# Mutating a nanobody against an Mrr domain-containing protein

The target is the restriction endonuclease type IV Mrr domain-containing protein from a Marinimicrobia bacterium.

Target sequence: MINRLIKIDPRKIGLSPRSEILSNAKLQYYIVKDRKSRIIMKDGHQILHQANIIRRRIPGVVITLATSAPVCRKTEAFLGKNGINILSLADLLA

Starting nanobody, with residues numbered sequentially along the chain: QVQLQESGGGLVQAGGSLRLSCAASAALSDFVYVGWYRQAPGKERAAAAAAYGEGYTNAADSVKGRFTISRDNAKNTVYLQMNSLKPEDTAVYYCAAVSQYSPEEFYWGQGTQVTVSS

Here is the predicted structure of the unmutated complex.
Amino acid sequence: MINRLIKIDPRKIGLSPRSEILSNAKLQYYIVKDRKSRIIMKDGHQILHQANIIRRRIPGVVITLATSAPVCRKTEAFLGKNGINILSLADLLA
Amino acid sequence: QVQLQESGGGLVQAGGSLRLSCAASAALSDFVYVGWYRQAPGKERAAAAAAYGEGYTNAADSVKGRFTISRDNAKNTVYLQMNSLKPEDTAVYYCAAVSQYSPEEFYWGQGTQVTVSS
């Protein structure tokens, strides 16, 4: 099975041009946060907002946060309760 | 490994209702996503309805207001209530899920046929 990733133009799905979105072209979309600073609750709310924009345009899409940053435990739980998986960016790109 | 088994498909007249069931081999709390897809003859599989996490649901525009996804956690079962059925709803309906433990895997049922006659 090929797990090739494609870049999605964020403007075409209603997101800021600064957003970095990858897809496996098989119903999985990845919101990419490649940074060193910890992902905290403020980021979690932003990520959920972005996920819901994608979900409205692509019913059935599954959203995963792909990040190189640590994620605080509270934010991890918040994202999970809202149906957003988390992967390390290194695991996604390997 | 998660197994999903759909049931409840069949032949129904236009305007009628049908409820599909999807029995899961794992607790529904294990899933970040559960949903229903359908594939009509000659078309690609497309989402019909989805539930994310503990409460957010959506449905494709073509079925919004007519199809409702729900769950019964005690029975590990996801439902699709289909009302005001139309001939264009004729398709094989698939249950799908994504586990929090295997986030890159979609699990699929084998499908159940729904045929809506005019």

The structures and effects described here are computed by a structure prediction model, not measured, and real binding may differ.

## Trial 1: E54D

The first mutation shortened an acidic side chain in CDR2. In the starting nanobody, E54 packed against the target's K81, and the two residues were also joined by a hydrogen bond between their backbones. Aspartate keeps the negative charge of glutamate but is one carbon shorter.

Computed binding went down sharply, and the starting design remained the reference. The model no longer settled on a reliable placement for the nanobody, so there are no new contacts to compare. A plausible reason is reach: the charge was still there to attract a lysine, but the shorter side chain may not have been able to place it as well.

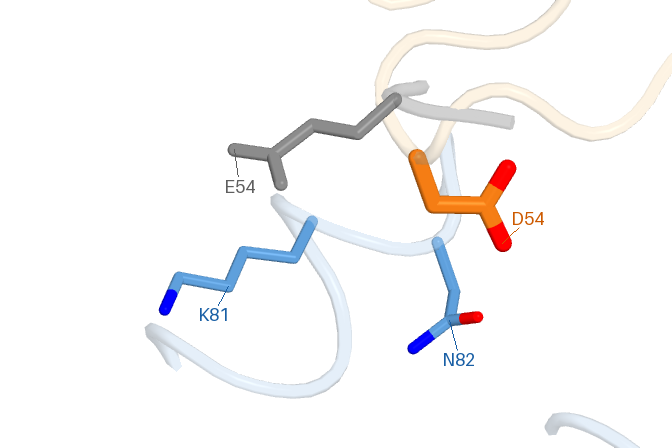
E54D in CDR2, with the old side chain in gray, the new one in orange and the target's K81 and N82 in blue. Only one of the repeated predictions is pictured each time, with dashes for its possible hydrogen bonds; the text follows the consensus of the predictions, so the two can differ.

## Trial 2: V32I + Q100S + Y101G

Three mutations came together here. V32, in CDR1, packed against the target's G83 and N85. Q100, in CDR3, made only slight contact with N85, and its neighbour Y101 had no lasting contact with the target. The variant gave position 32 a slightly larger greasy side chain and cut both CDR3 residues down to small ones.

Predicted binding was stronger, and all three mutations were carried into the new reference. I32 packed against the same two target residues as V32 had, S100 still only grazed N85, and G101 touched nothing steadily. Elsewhere, the nanobody's E104 gained a hydrogen bond to the target's Y30. Shedding bulk in CDR3 may have helped the loop settle, but the three changes were not separated, so none can claim the gain.

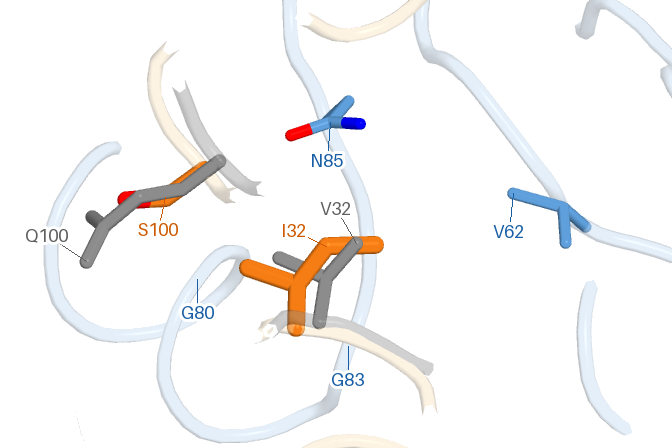
V32I and Q100S, shown with the target's V62, G80, G83 and N85.

## Trial 3: E104S

Further along CDR3, E104 held that hydrogen bond to the target's Y30. Serine replaced it with a short, uncharged side chain that can still form hydrogen bonds.

The modelled interaction was about as strong as before, so the mutation was not kept. S104 bonded to N85 through its side chain and to Q28 through its backbone, while the bond to Y30 disappeared. In the same model, Y33 lost its hydrogen bond to the backbone of G60, and P103 lost both its backbone bond to Q28 and its packing on N85. The gains and losses may simply have cancelled out.

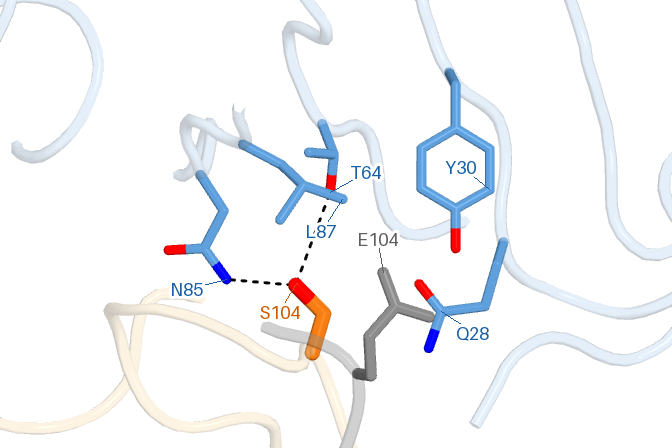
E104S in CDR3, with the target's Q28, Y30, T64, N85 and L87.

## Trial 4: E54D

The CDR2 mutation from the first trial was tested again, now on the reference carrying I32, S100 and G101. E54 was still packed against K81 and still paired with it backbone to backbone.

Once more the computed binding fell steeply, and E54 stayed. The model again found no dependable placement. The changes made since the first trial had not made the shorter acid any more acceptable, which fits the idea that side-chain length matters here as well as charge.

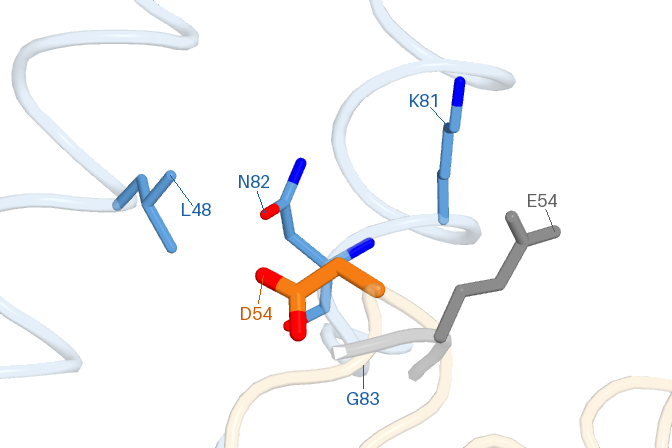
E54D on the updated reference, with the target's L48, K81, N82 and G83.

## Trial 5: S99G

S99 sits early in CDR3 and made only a glancing contact with the target's N85. Glycine removes its side chain altogether.

Predicted binding was weaker, and S99 was retained. Oddly, the contacts point the other way: G99 formed a backbone hydrogen bond to N85 that S99 had not been making. The listed contacts therefore don't explain the drop.

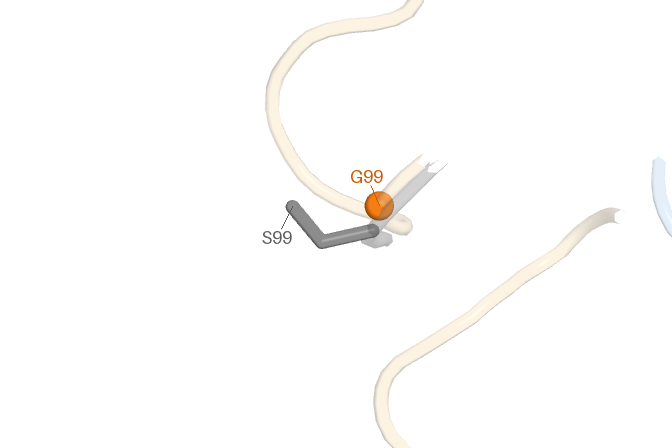
S99G in CDR3, where no target residue lies close enough to be drawn.

## Trial 6: F106M

Near the end of CDR3, F106 packed its aromatic ring across the target's L27, Q28 and V62. Methionine is also greasy, but it is a flexible chain with no ring.

The modelled interaction got weaker, so F106 stayed in the reference. M106 kept only its contact with L27. Other contacts went too: I32 no longer packed on N85, Y33 lost its hydrogen bond to the G60 backbone, and W108 came away from L27. The likely reason is that a slim chain could not cover the surface that the broad ring had covered.

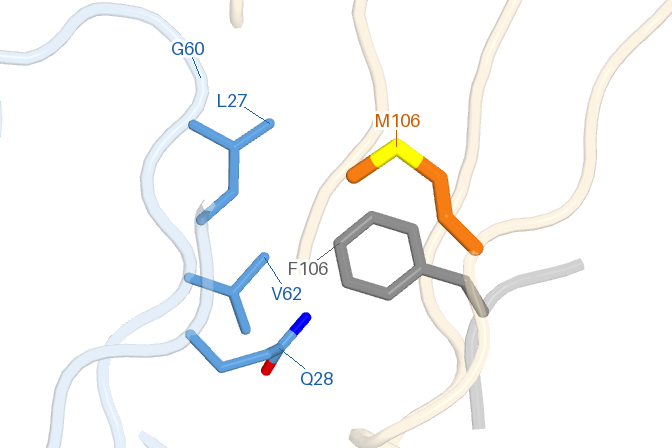
F106M in CDR3, with the target's L27, Q28, G60 and V62.

## Trial 7: G53S

G53 lies in CDR2, right beside E54. With no side chain of its own, it brushed lightly against four target residues in a row: G80, K81, N82 and G83. Serine adds a small polar side chain.

Computed binding dropped a long way, and G53 was kept. The model could not place this variant with confidence, so its contacts can't be read. Since glycine sat so near the target, even serine's few extra atoms may have been too many for the space.

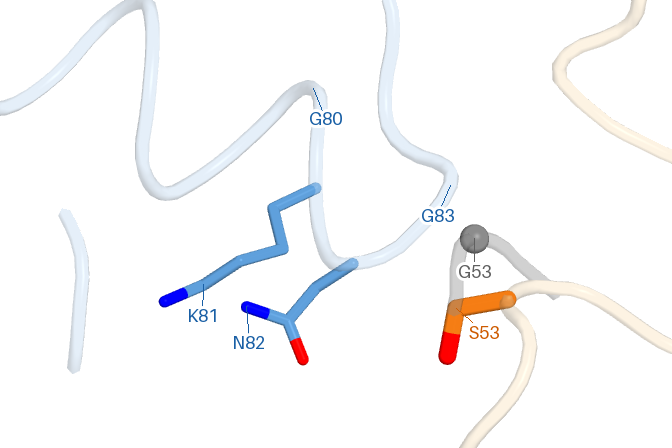
G53S in CDR2, with the target's G80, K81, N82 and G83.

## Trial 8: F31L

F31, in CDR1, had no lasting contact with the target. Leucine swaps its aromatic ring for a smaller, branched greasy side chain.

Predicted binding was stronger, and L31 joined the reference. The new residue did not touch the target steadily either. The one recorded gain was at Y37, a framework residue, which now packed on G60. Any benefit from L31 would have to be indirect, and the contacts don't show how it arises.

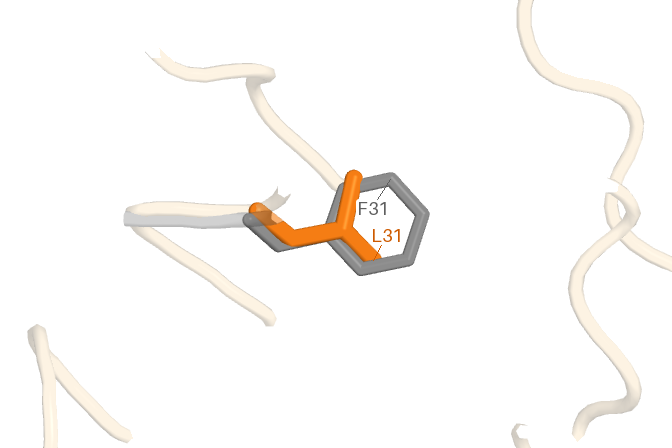
F31L in CDR1, where no target residue lies close enough to be drawn.

## Trial 9: E104S

The serine mutation in CDR3 was tested a second time. The reference now differed from the one in the third trial only by carrying L31, and E104 was still hydrogen bonded to the target's Y30.

This time computed binding went up, and S104 was carried forward. Its backbone bonded to Q28, and the bond to Y30 was gone. Losing a charged side chain may have suited this spot, but that alone does not explain why the same change came out level before. The contacts leave the difference open.

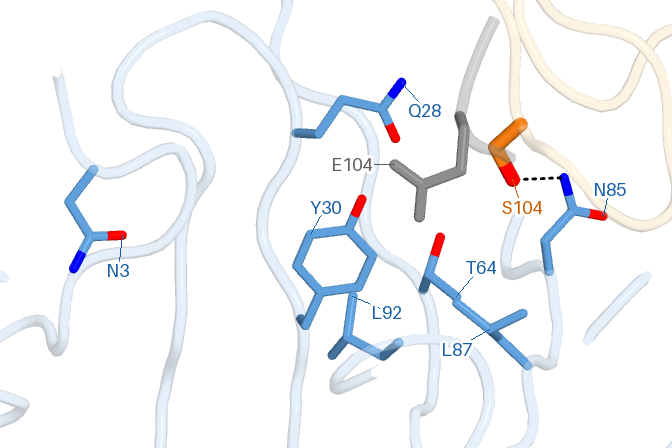
E104S on the updated reference, with the target's N3, Q28, Y30, T64, N85, L87 and L92.

## Trial 10: Y56L

Y56, in CDR2, laid its ring against the target's N52 and R55. Leucine is still greasy but has neither the ring nor the hydroxyl.

Predicted binding was weaker, so Y56 remained. L56 still packed on N52 but lost R55. A flat aromatic ring is a good partner for the long, charged side chain of arginine, and leucine probably offers it too little.

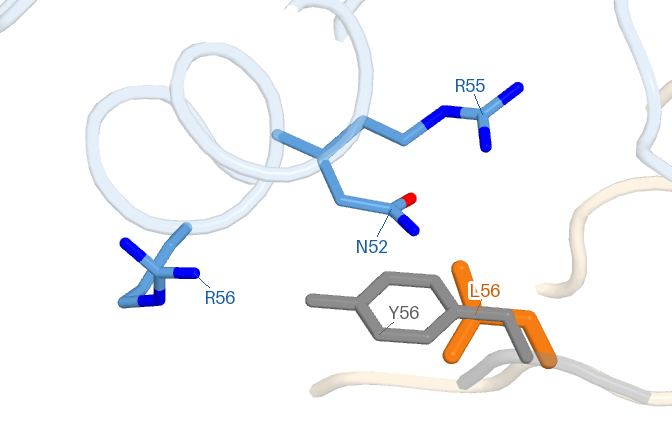
Y56L in CDR2, with the target's N52, R55 and R56.

## Trial 11: Y33F

In CDR1, Y33 packed on the target's G60 and V62, and its side chain was hydrogen bonded to the backbone of G60. Phenylalanine has the same ring without the hydroxyl, so this mutation gives up the bond and keeps the shape.

The modelled interaction got stronger, and F33 entered the reference. F33 kept its packing on both G60 and V62, while N58 in CDR2 now packed on P59 as well. It appears that the ring mattered more than the hydrogen bond, perhaps because a purely greasy side chain is better suited to sitting against a valine.

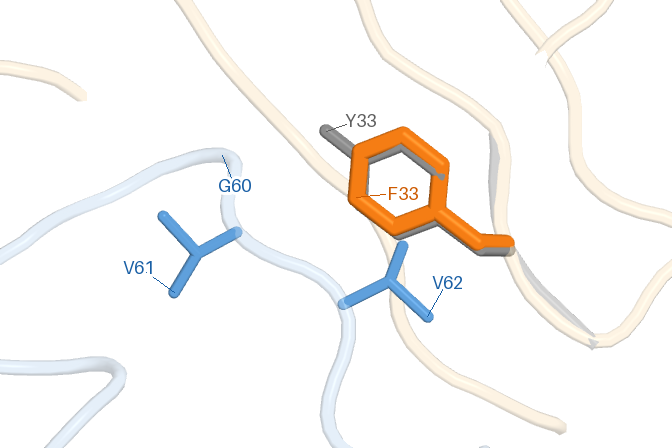
Y33F in CDR1, with the target's G60, V61 and V62.

## Trial 12: I32P + F33Q + S104D

This variant changed two neighbours in CDR1 and one residue in CDR3. I32 packed on G83 and N85, and F33 on G60 and V62. S104 bonded to Q28 through its backbone and to T64 and N85 through its side chain. The mutations brought in a rigid proline, a polar glutamine and a negatively charged aspartate.

Computed binding was far weaker, and none of the three was kept. P32 held on to G83 but not N85. Q33 gained hydrogen bonds to the backbones of G60 and V61 but packed only on V62. D104 kept the backbone bond to Q28 and exchanged its other partners for Y30. Backbone bonds from S99 and G101 to N85 were lost, as was F106's packing on Q28. Swapping greasy surface for polar groups may have contributed, though the blame cannot be divided among the three.

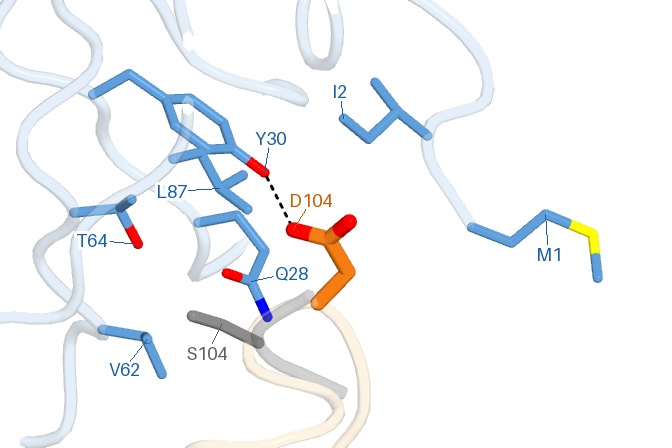
S104D from the triple variant, with the target's M1, I2, Q28, Y30, V62, T64 and L87.

## Trial 13: S102E

S102, in the middle of CDR3, only skimmed the target's I86 and L87. Glutamate is longer and carries a negative charge.

Predicted binding went down, and S102 stayed. E102 did reach the target, packing on L87, but that put its charge close to the target's D91, which is also negative. Repulsion between the two probably outweighed the added contact.

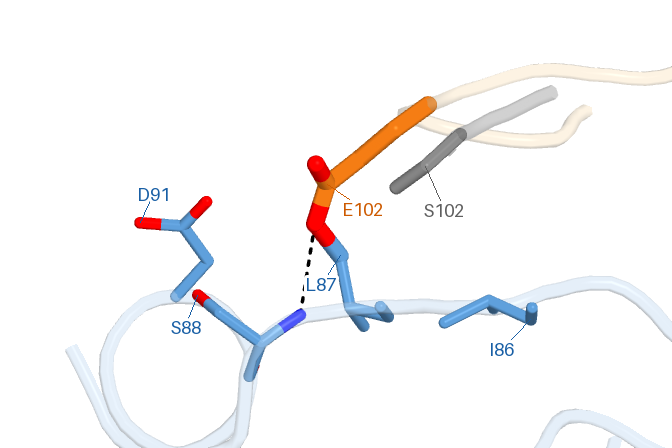
S102E in CDR3, with the target's I86, L87, S88 and D91.

## Trial 14: F33A

F33 was packed on G60 and V62. Alanine cuts its ring back to a single methyl group.

The modelled interaction got weaker, and F33 was retained. A33 had no steady contact with the target. Y52 in CDR2 partly made up for this by packing on G60 and V61 and bonding to the V61 backbone. Against that, N58 lost P59, and both S99 and S104 lost their hydrogen bonds to N85. The missing ring is the simplest explanation, since it left greasy target surface uncovered.

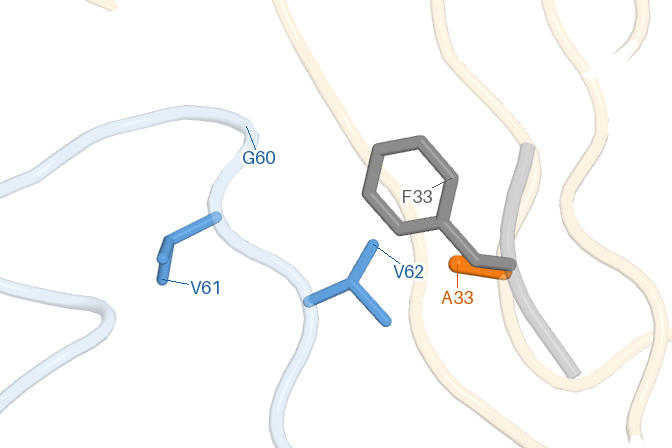
F33A in CDR1, with the target's G60, V61 and V62.

## Trial 15: F33P + Y52M + V98R

Three contact residues changed at once. F33 packed on G60 and V62. Y52, in CDR2, packed on R55 and was hydrogen bonded through its side chain to the backbone of G60. V98, at the start of CDR3, packed on V62. In their place came a proline, a flexible methionine and a long, positively charged arginine.

Computed binding collapsed, and all three were dropped. No trustworthy placement came out of the model. Two aromatic rings were lost and a charge was placed where a valine had met a valine, so a poor fit is unsurprising, but the share of each mutation is unknown.

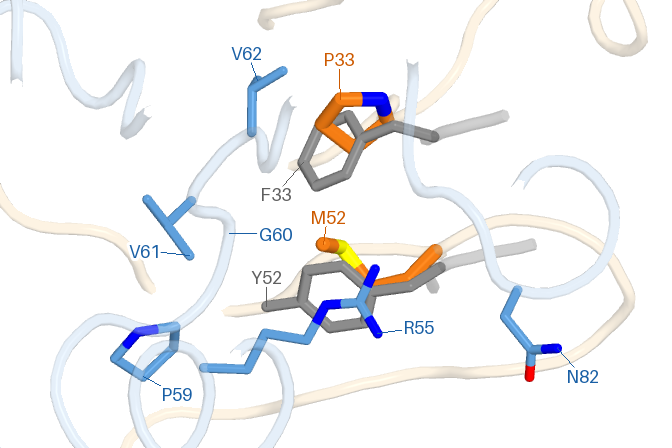
F33P and Y52M from the triple variant, with the target's R55, P59, G60, V61, V62 and N82.

## Trial 16: I32V

The last mutation returned position 32 to the valine of the starting nanobody, this time on its own. I32 packed on G83 and N85.

Predicted binding was weaker, and I32 stayed. V32 touched the same two residues, and P103 even gained packing on N85, but G101 and S104 lost their hydrogen bonds to it. Valine is one carbon smaller, and may fill the space less well.

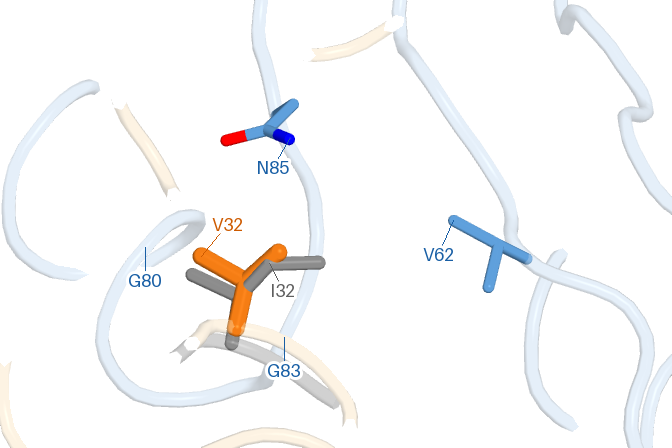
I32V in CDR1, with the target's V62, G80, G83 and N85.

## The final design

The best design overall was the reference left standing after the eleventh trial. It differs from the starting nanobody by F31L, V32I, Y33F, Q100S, Y101G and E104S, and its predicted binding is far stronger.

Final nanobody: QVQLQESGGGLVQAGGSLRLSCAASAALSDLIFVGWYRQAPGKERAAAAAAYGEGYTNAADSVKGRFTISRDNAKNTVYLQMNSLKPEDTAVYYCAAVSSGSPSEFYWGQGTQVTVSS

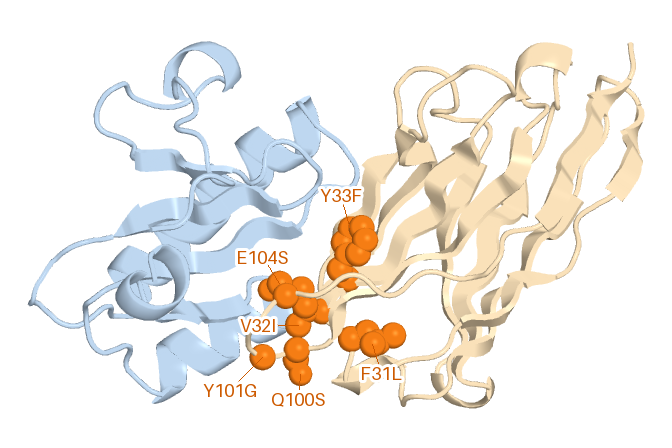
The whole final complex, with the target in pale blue, the nanobody in pale orange and the side chains that differ from the start as orange spheres.

## What this target wants from a binder

The predictions favor a greasy, largely aromatic face against the target's L27, G60 and V62. F106 and F33 carry much of it. Methionine at 106 and alanine at 33 both cost predicted binding, while removing the hydroxyl at 33 helped. V98 also packs on V62 and is best left greasy, though arginine there was tested only alongside other changes. Next to this patch, isoleucine at 32 was favored over valine against G83 and N85.

In CDR2, the predictions favor a tyrosine at 56 to lie against R55, and a full-length glutamate at 54 to meet K81. Position 53 should stay glycine, since even serine was poorly tolerated. Y52 contacts R55 and G60 and looks worth keeping, but it was changed only in a combination.

CDR3 appears to want small, uncharged residues around N85. Serine at 104 was level with glutamate at first and better once L31 was present. S99 is also worth keeping, for reasons the contacts don't reveal. The small residues at 100 and 101 arrived together with I32, so their own value is unproven. Negative charge near D91 is best avoided, as the glutamate at 102 suggests.